# Designing a minibinder against a bacterial dipeptidylpeptidase IV N-terminal domain-containing protein

Target sequence: MLRHRSPRLLTATVAALALTAAGSFAADKLPASLAGDLGQPTGKIAFIRGGNIWIMNANGSDQFKVSEVGNADGRISWSPDGRRLAFTRSGQVTLKAPDNLGGKHKVYDIFLAYLDSAEAGKTFWWYRLTDDLGSRDPEWGPDGTITFTKDMNANTVNALLPNYQICTMNEDGDDFEILRKDWQNLPKFFTTPSVSPDGKIAFVLLDPKEGPVGIGILPKRHFMAPMDSIIAQVETMRGNVAPSWSPDGKWLAYVKNSLTEGGLYIATPDLSKKYLVFEPPVGATMSVRTPSWSPNSKWLTFGTTDGSIWVVDITGQKPRRISGPGTDSAPAWSKGMPKKK

Starting binder: MIKLYYLLKRLLDAADDGEDIEELFEELEEALDEVAEEYKDNEDIKDEIELLKNYLKWTKKQYKKNKDTNNDFMIMLIMRMIFFIVILMFFEMQ

Computed backbone of the complex, before any changes:
């Protein structure tokens, strides 16, 4: 084994410095002629402020706290009927391990919140969906299936050596399935899924030593493909994270992974055409987080590392800050107006 | 936090080559103190940084007690720190 692994060789995974410095070739913005009718950015946006779930109109008006859940963390996903939110809560366990890692260790589980009585300041109900200390980043699909990331080593003797996999369950927390059956023997992990309307799963392949390798796209039935094939595919999307399918399935939103200058992009499903949607201002030293699509697939909301939430159309024209700067994060656009039965 | 990750990879390479890594532990402790100060008000990661500081302190103690032993155990301890920081950075970037 040659011992020429220098720290510089790791820049392609978590240290985005080499990727951003090596020449991000700017993609063009989507021409208006290809965007079609943009409509209006209507609906509701759920987001996290101070560990609690808030909702506002897509123009930033009428912001209100939905629930004092505490420790809300990461992505929020609306149920198909708009009456519930799936979200992650972090918690802590104290490790008393013999290997002297005593201290608080952050853990995660998935919860649901009801929105039926959000009006007039009523307290919303919320409840636990998982109790495994490792489930996070839920996506609620149109058939009620929740697709999520799970640390398979959470709550085990190996808790400090995480093993992330993409899993599914129904909205009652039953019918649990791990998409990659040979997960214990893999050198790399599957994380942060987004499911298209036709069942393609976009994900980030994560190397536990090197960080995110890139974005892959596989239909569920192909998740047992050989790892070398998957690695080759994700390498074509090296330097990208946070995939999010548009509701119409025509676009995959993603973020160029950069600690200082990450931008928002959209691509056709075959990744043959890529367009810039939002690039932080020169010198702003901010990065895009958690893109989420409007119901008509013509608008995106996203967070930035300064604690702001933004809205922009797919042509990338006239991005608007609708909250912050401050402590806001993880915006999720409703799938439509909440409906009563 | 990139500086911390870079130093951890240097520590791993030096340990794997059998080099004296005592100075690198000191550089890591300084870098970790800087990260702890930078994120002291971030409730999402400040406790995780403190856990990492405790783990580094313990690892340094094991190194000093066992300088002449097989490095496989030390390499495993360093790898745990790398996994920890990689995961923390990845989810921060999402």
């Amino acid at each position: 084994m040659l011992r020429h692994r220098s720290p510089r060789l790791l820049t392609a995974t978590v240290a985005a410095l080499a990727l951003t410095a090596a020449g991000s070739f700017a993609a063009d913005k989507l021409p208006a002629s290809l965007a079609g009718d943009l409509g209006q950015p209507t609906g509701k946006i759920a987001f996290i402020r101070g560990g609690n779930i808030w909702i506002m109109n897509a123009n930033g008006s009428d912001q209100f706290k939905v629930s004092e859940v505490g420790n809300a963390d990461g992505r929020i996903s609306w149920s198909p009927d708009g009456r519930r939110l799936a979200f992650t809560r972090s918690g802590q366990v104290t490790l008393k391990a013999p290997d002297n890692l005593g201290g608080k260790h952050k853990v995660y589980d998935i919860f649901l919140a009801y929105l039926d009585s959000a009006e007039a300041g009523k307290t919303f109900w919320w409840y636990r969906l998982t109790d495994d200390l490792g489930s996070r980043d839920p996506e609620w699909g149109p058939d009620g299936t929740i697709t999520f990331t799970k640390d398979m080593n959470a709550n085990t003797v190996n808790a400090l050596l995480p093993n992330y996999q993409i899993c599914t369950m129904n909205e009652d927390g039953d019918d649990f399935e791990i998409l990659r059956k040979d997960w214990q023997n893999l050198p790399k992990f599957f994380t942060t899924p987004s499911v298209s309307p036709d069942g393609k799963i976009a994900f980030v392949l994560l190397d536990p030593k090197e960080g995110p390798v890139g974005i892959g796209i596989l239909p569920k039935r192909h998740f047992m493909a050989p790892m070398d094939s998957i690695i080759a595919q994700v390498e074509t999307m090296r330097g990208n994270v946070a995939p999010s399918w548009s509701p119409d399935g025509k676009w995959l939103a993603y973020v160029k992974n950069s600690l200082t200058e990450g931008g928002l992009y959209i691509a056709t499903p075959d990744l043959s055409k890529k367009y810039l949607v939002f690039e932080p201002p020169v010198g702003a030293t901010m990065s895009v987080r958690t893109p989420s699509w409007s119901p008509n697939s013509k608008w995106l909301t996203f967070g930035t590392t300064d604690g702001s939430i933004w809205v922009v159309d797919i042509t990338g024209q006239k991005p608007r800050r609708i909250s912050g700067p401050g402590t806001d994060s993880a915006p999720a656009w409703s799938k439509g107006m909440p409906k009563k039965k | 936090m990139i500086k911390l990750y870079y130093l951890l990879k240097r520590l791993l390479d030096a340990a794997d080559d059998g080099e004296d890594i005592e100075e690198l532990f000191e550089e890591l402790e300084e870098a970790l103190d800087e990260v702890a100060e930078e994120y002291k008000d971030n409730e999402d990661i400040k406790d995780e940084i403190e856990l990492l500081k405790n783990y580094l302190k313990w690892t340094k103690k094991q190194y000093k007690k066992n300088k002449d032993t097989n490095n496989d155990f030390m390499i495993m301890l360093i790898m745990r720190m790398i996994f920890f920081i990689v995961i923390l950075m990845f989810f921060e970037m999402q």

Every structure and outcome here is a computed prediction about the interface, not a measurement.

## Tyr6→His, Lys9→Met and Phe90→His

For the first candidate, the model expected binding to fall. In the starting binder, which served as the template, Tyr6 and Lys9 on helix 1 met the target's Pro7 and Glu210, the latter through a salt bridge. On helix 4, Phe90 lay against the target's Thr191, Thr192, Val204, Leu206 and Pro212. The candidate could not be placed reliably, perhaps because methionine lacks the charge and histidine is too polar for that patch.

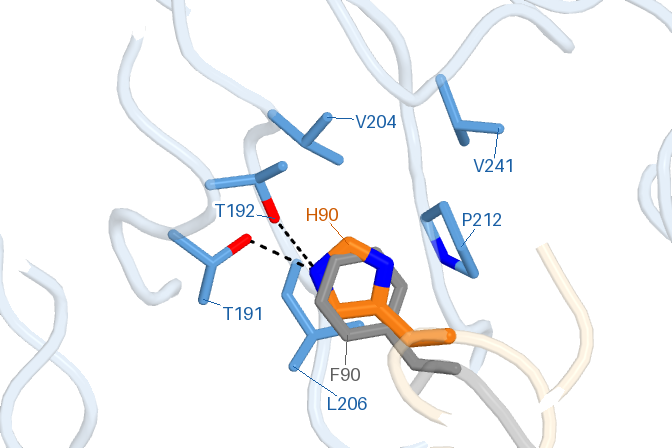
Phe90→His, with the old side chain in gray, the new in orange, and target residues including Val204, Leu206 and Pro212 in blue. Each close-up shows one of several predicted models, with close polar atoms joined by dashes; a bond that most other predictions lack is treated as absent in the text.

## Glu48→Ser and Tyr55→Lys

The short version for this helix 3 pair: much worse predicted binding. Glu48 had hydrogen-bonded to the backbone of the target's Lys106, and Tyr55 had rested on its Leu101. No convincing complex emerged. Serine may have been too short, or lysine a poor neighbor for leucine.

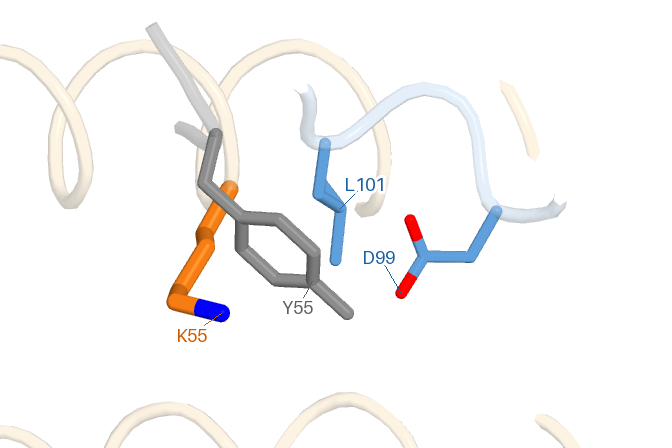
Tyr55→Lys beside the target's Asp99 and Leu101.

## Ile2→Thr and Leu51→His

Here was the call for these two: predicted binding was sharply down. Ile2, on helix 1, had no consistent partner, but Leu51 on helix 3 had nestled against the target's Leu101, Gly103 and His105. The binding arrangement became uncertain, plausibly because a polar ring fitted poorly there.

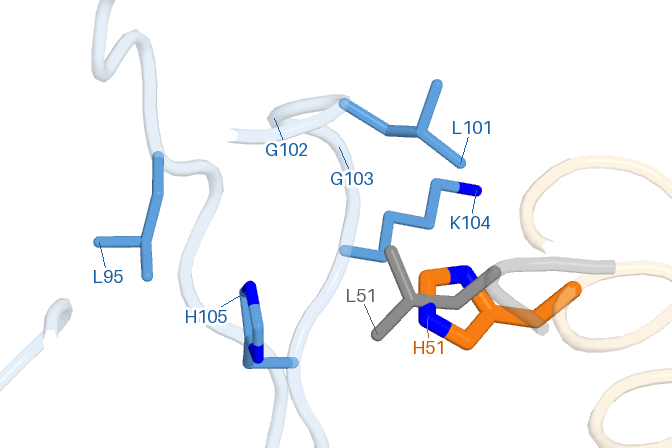
Leu51→His near the target's Leu101, Gly103 and His105.

## Phe84→Ser and Phe90→Leu

This helix 4 variant showed essentially unchanged binding in the prediction. Phe84 had only grazed the target's His105, and serine found no regular partner. Leu90 traded phenylalanine's broad patch for the target's Val241. The binder shifted, losing hydrogen bonds from Tyr5, Asp47 and Glu48 while gaining contacts with the target's Leu101 and Leu160. Those changes may have balanced out, and the template stayed.

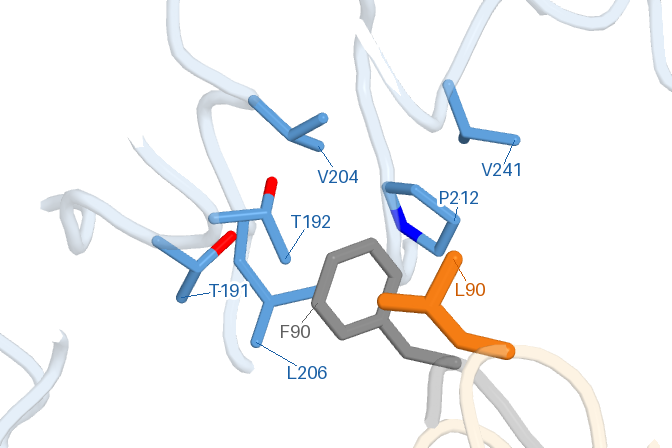
Phe90→Leu among the target's Thr191, Leu206 and Val241.

## Leu51→Met and Asn54→Thr

For these helix 3 replacements, the model expected binding to fall steeply. Leu51 had lain along the target's Leu101–His105 stretch, where Asn54 hydrogen-bonded to the backbone of Gly102. The model found no dependable fit. Methionine is nonpolar too, so its shape, or threonine's shorter reach, may have been the trouble.

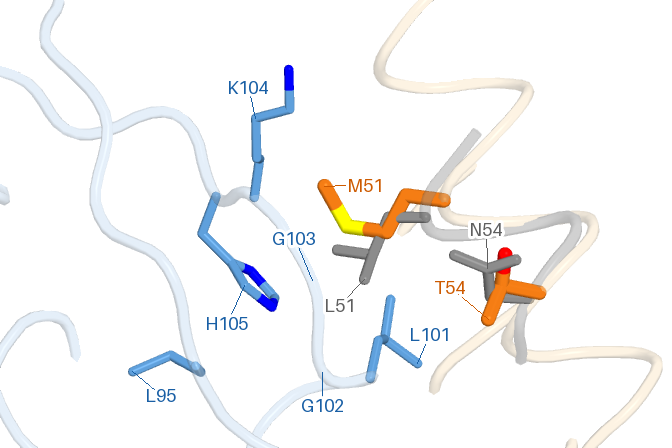
Leu51→Met and Asn54→Thr along the target's Leu101 to His105.

## Phe90→His and Met93→Asp

The short version for this pair: the model predicted weaker binding. Met93, in the binder's tail, had only brushed the target's Val241, Asn257 and Arg289. The candidate's position was unresolved. Both candidates carrying His90 had now fared worse, suggesting a nonpolar preference beside the target's Val204 and Leu206, though neither tested it alone.

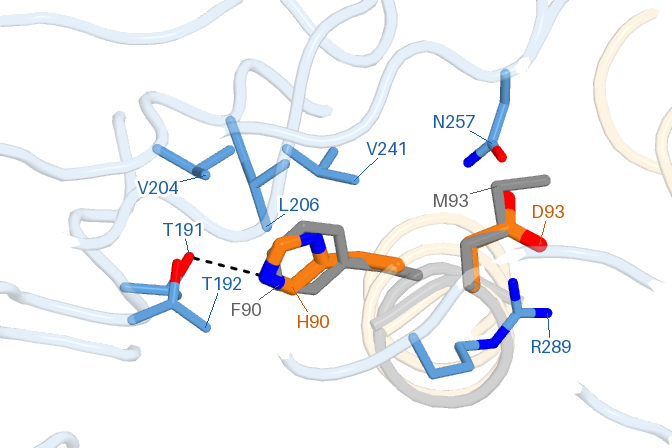
Phe90→His and Met93→Asp near the target's Val204, Leu206, Val241 and Arg289.

## Ile2→Thr and Glu48→Tyr

Here was the call for this combination: computed binding was far down, with no reliable placement. Tyrosine may have been too bulky to reproduce Glu48's hydrogen bond to the target's Lys106 backbone. But Thr2 had also appeared in an earlier setback, so it could not be cleared, despite Ile2's lack of lasting contacts.

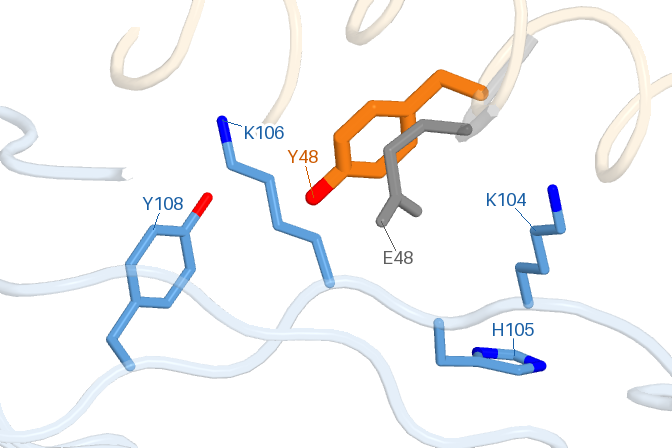
Glu48→Tyr beside the target's His105 and Lys106.

## Tyr55→His, Ile82→Val and Phe83→Thr

This variant showed greatly improved predicted binding and became the template. On helix 4, Thr83 kept phenylalanine's contacts with the target's Leu161 and Pro208, added Pro162, and hydrogen-bonded to the Pro208 backbone. Val82 still met the target's Lys209, while on helix 3, His55 touched its Asn100 instead of Leu101.

Elsewhere, the binder's Leu12, Met79 and Arg80 gained contacts with the target's Lys209, Pro208 and Leu160 respectively, and Leu51 left Leu101. Threonine offers both a methyl for packing and a hydroxyl for bonding, an appealing explanation, but the three replacements shared the credit.

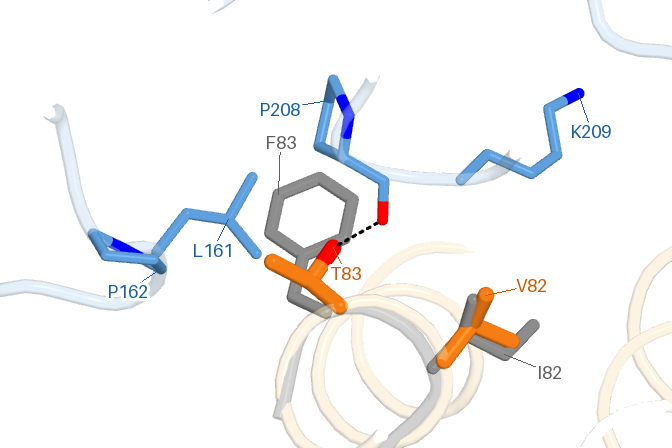
Phe83→Thr and Ile82→Val against the target's Leu161, Pro162, Pro208 and Lys209.

## Asp47→Gly and Trp58→Val

For this helix 3 pair, the model expected binding to drop far below the new template's. Asp47 had hydrogen-bonded to the target's Gln92 and leaned on its Lys104, while Trp58 covered its Asp99 and Asn100. No trustworthy complex formed. Glycine removes the side chain and tends to loosen helices, and valine offers less surface, so either could have contributed.

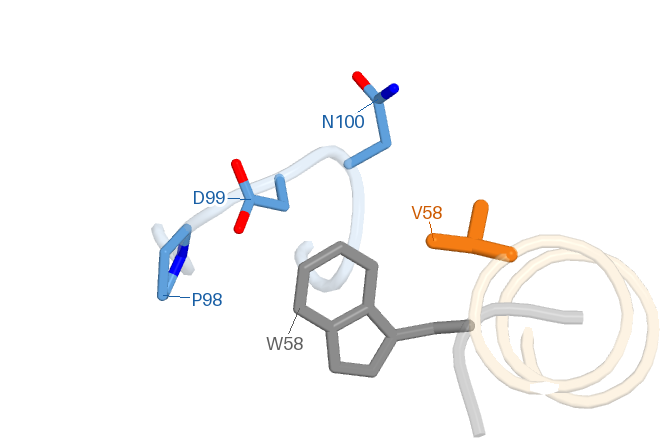
Trp58→Val beside the target's Pro98, Asp99 and Asn100.

## Trp58→Arg and Phe91→Asp

The short version for these two: the model predicted far weaker binding. Besides losing Trp58, the candidate gave up Phe91, which had pressed from helix 4 against the target's Arg136, Tyr164 and Thr191. The fit became uncertain. Aspartate might seem a natural partner for arginine, but it lacks the ring's broad face, and the target's Asp137 could repel it.

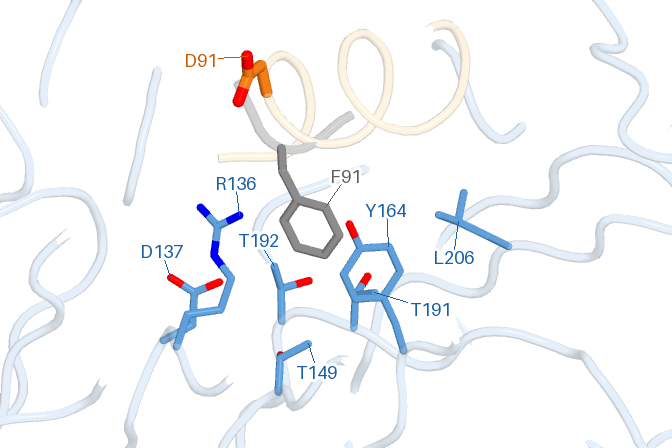
Phe91→Asp near the target's Arg136, Asp137, Tyr164 and Thr191.

## Asp17→Asn, Phe84→Arg and Phe91→Asp

Here was the call for this trio: modelled binding was heavily down, with no settled arrangement. Neither Asp17 on helix 1 nor Phe84 had consistently touched the target in this template. Suspicion therefore fell again on the loss of Phe91's aromatic packing.

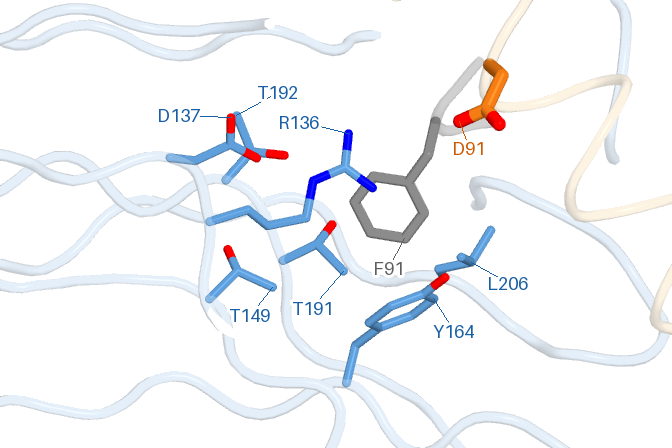
Phe91→Asp facing the target's Arg136, Tyr164 and Thr191.

## Ile2→Tyr, Arg80→Ile and Glu92→Tyr

This variant showed much reduced binding in the prediction. On helix 4, Glu92 had formed salt bridges with the target's Lys106 and Arg136 and a hydrogen bond with its Tyr108, despite sitting near its Asp73. Uncharged tyrosine kept none of these.

Arg80 had touched the target's Leu101, Leu160 and Leu161 and bonded to the Leu160 backbone, but isoleucine retained only Leu161. Tyr2 lost a contact Ile2 now made with the target's Leu259, and the binder shifted, taking Trp58 off Asn100. The lost polar anchors probably mattered.

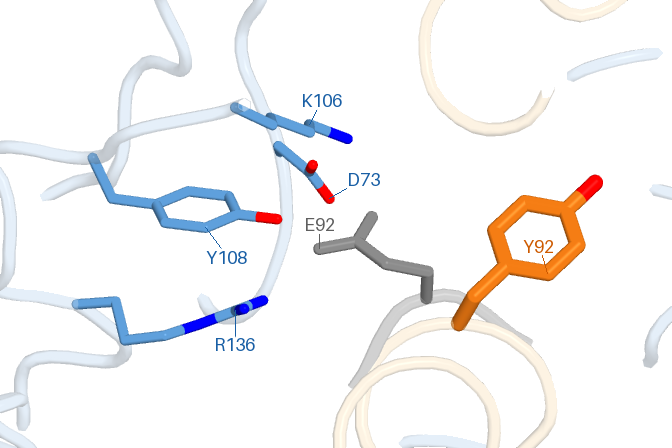
Glu92→Tyr near the target's Asp73, Lys106, Tyr108 and Arg136.

## Tyr5→His and Trp58→Val

For this pair, the model expected binding to rise, and it became the template. On helix 1, His5 preserved tyrosine's hydrogen bond to the target's Lys209 backbone and added contact with Glu210. Val58 left the target's Asp99 and Asn100 for Leu101, a natural nonpolar partner. The binder's Leu77 also reached Leu101, and its Lys9 met the target's Lys209. Valine was evidently acceptable in this company, making Asp47→Gly the likelier culprit earlier.

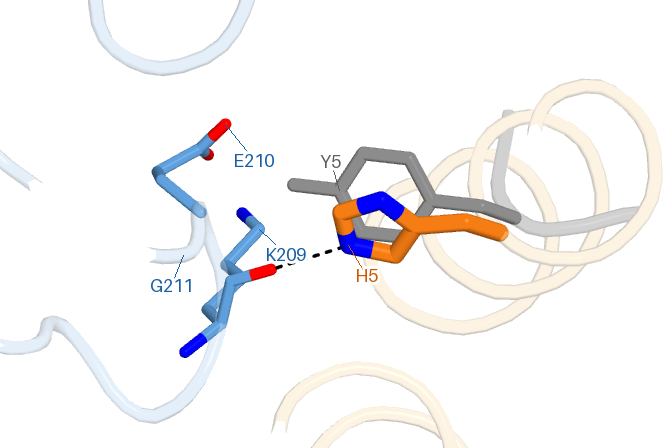
Tyr5→His beside the target's Lys209, Glu210 and Gly211.

## Ile21→Leu, Phe84→Arg and Phe91→Asp

The short version for these three: much poorer expected binding, with no credible placement. Ile21, in a binder loop, had no regular partner, while Phe84 now rested on the target's His105. Every candidate with Asp91 had fared far worse, whatever accompanied it, strengthening the case for a ring against the target's Arg136 and Tyr164.

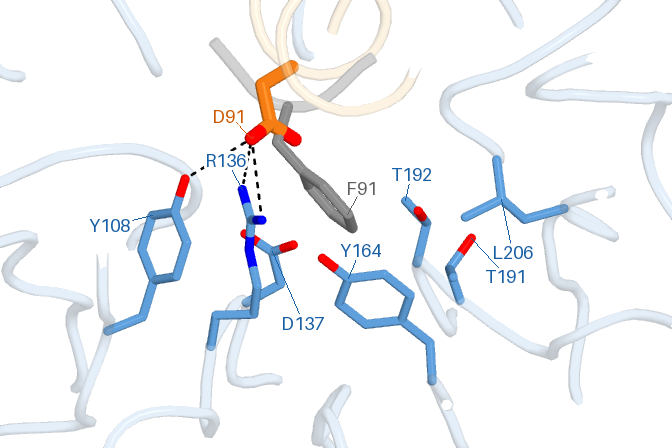
Phe91→Asp among the target's Tyr108, Arg136, Asp137 and Tyr164.

## His5→Gln, Thr83→Leu and Gln94→Thr

Here was the call for this set: predicted binding was steeply down, and the model could not seat the binder reliably. Leucine lacks the hydroxyl that had let Thr83 bond to the target's Pro208 backbone. Glutamine may also have disturbed His5's hold on the target's Lys209 and Glu210. Terminal Gln94 had only skimmed the surface, making it a less likely suspect.

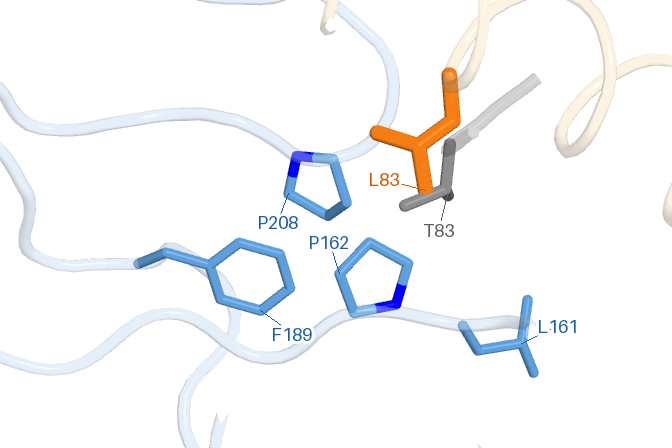
Thr83→Leu beside the target's Pro162, Phe189 and Pro208.

## Leu51→Ile and Phe84→Arg

This variant showed improved binding in the model and became the template. Leu51 had been touching the target's Gly102 and Gly103, whereas isoleucine met Gly103 and His105. Arg84 replaced phenylalanine's packing on that same His105 with a hydrogen bond. Together these apparently outweighed Glu48's lost hydrogen bonds to the target's His105 and Lys106 backbone. The result also pointed to Asp91, rather than Arg84, as the earlier problem.

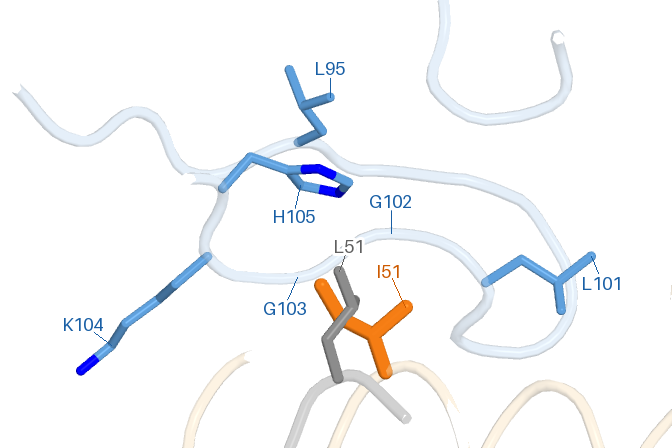
Leu51→Ile near the target's Gly102, Gly103 and His105.

## The final design

That last candidate was the best overall, with far better predicted binding than the start and a confidently modelled interface. It carried Tyr5→His, Leu51→Ile, Tyr55→His, Trp58→Val, Ile82→Val, Phe83→Thr and Phe84→Arg.

Final sequence: MIKLHYLLKRLLDAADDGEDIEELFEELEEALDEVAEEYKDNEDIKDEIEILKNHLKVTKKQYKKNKDTNNDFMIMLIMRMVTRIVILMFFEMQ

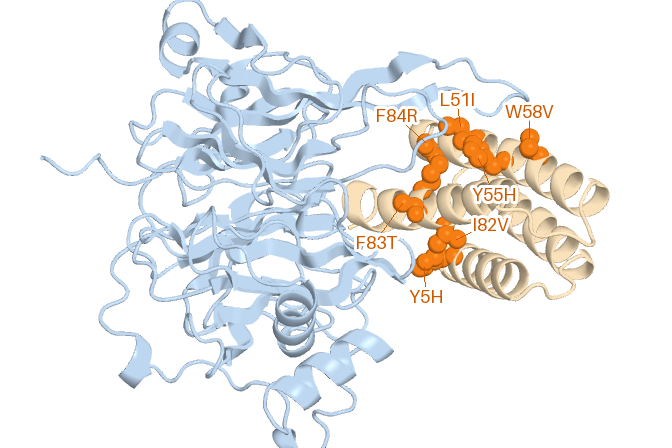
The final complex, with the target in pale blue, the binder in pale orange and the replaced side chains as orange spheres.

## What this target wants

The predictions favored helix 4 as the heart of the interface: an aromatic ring at binder position 91 against the target's Arg136 and Tyr164, a nonpolar side chain at 90 near its Val204 and Leu206, and small, hydroxyl-bearing Thr83 at its Pro208 backbone. They also favored keeping Glu92 by the target's Lys106 and Arg136, and Arg80 by its Leu161, with Arg84 bonding to its His105.

On helix 3, the favored combination set branched, nonpolar Ile51 and Val58 along the target's Leu101–His105 stretch, supported by Asp47, Asn54 and His55. On helix 1, His5 and Lys9 held the target's Lys209 and Glu210.

The predictions argued most consistently against aspartate at 91 and histidine at 90, and more tentatively against glycine at 47, leucine at 83 and tyrosine at 92. Since no replacement was tested alone, each preference remains an inference from combinations.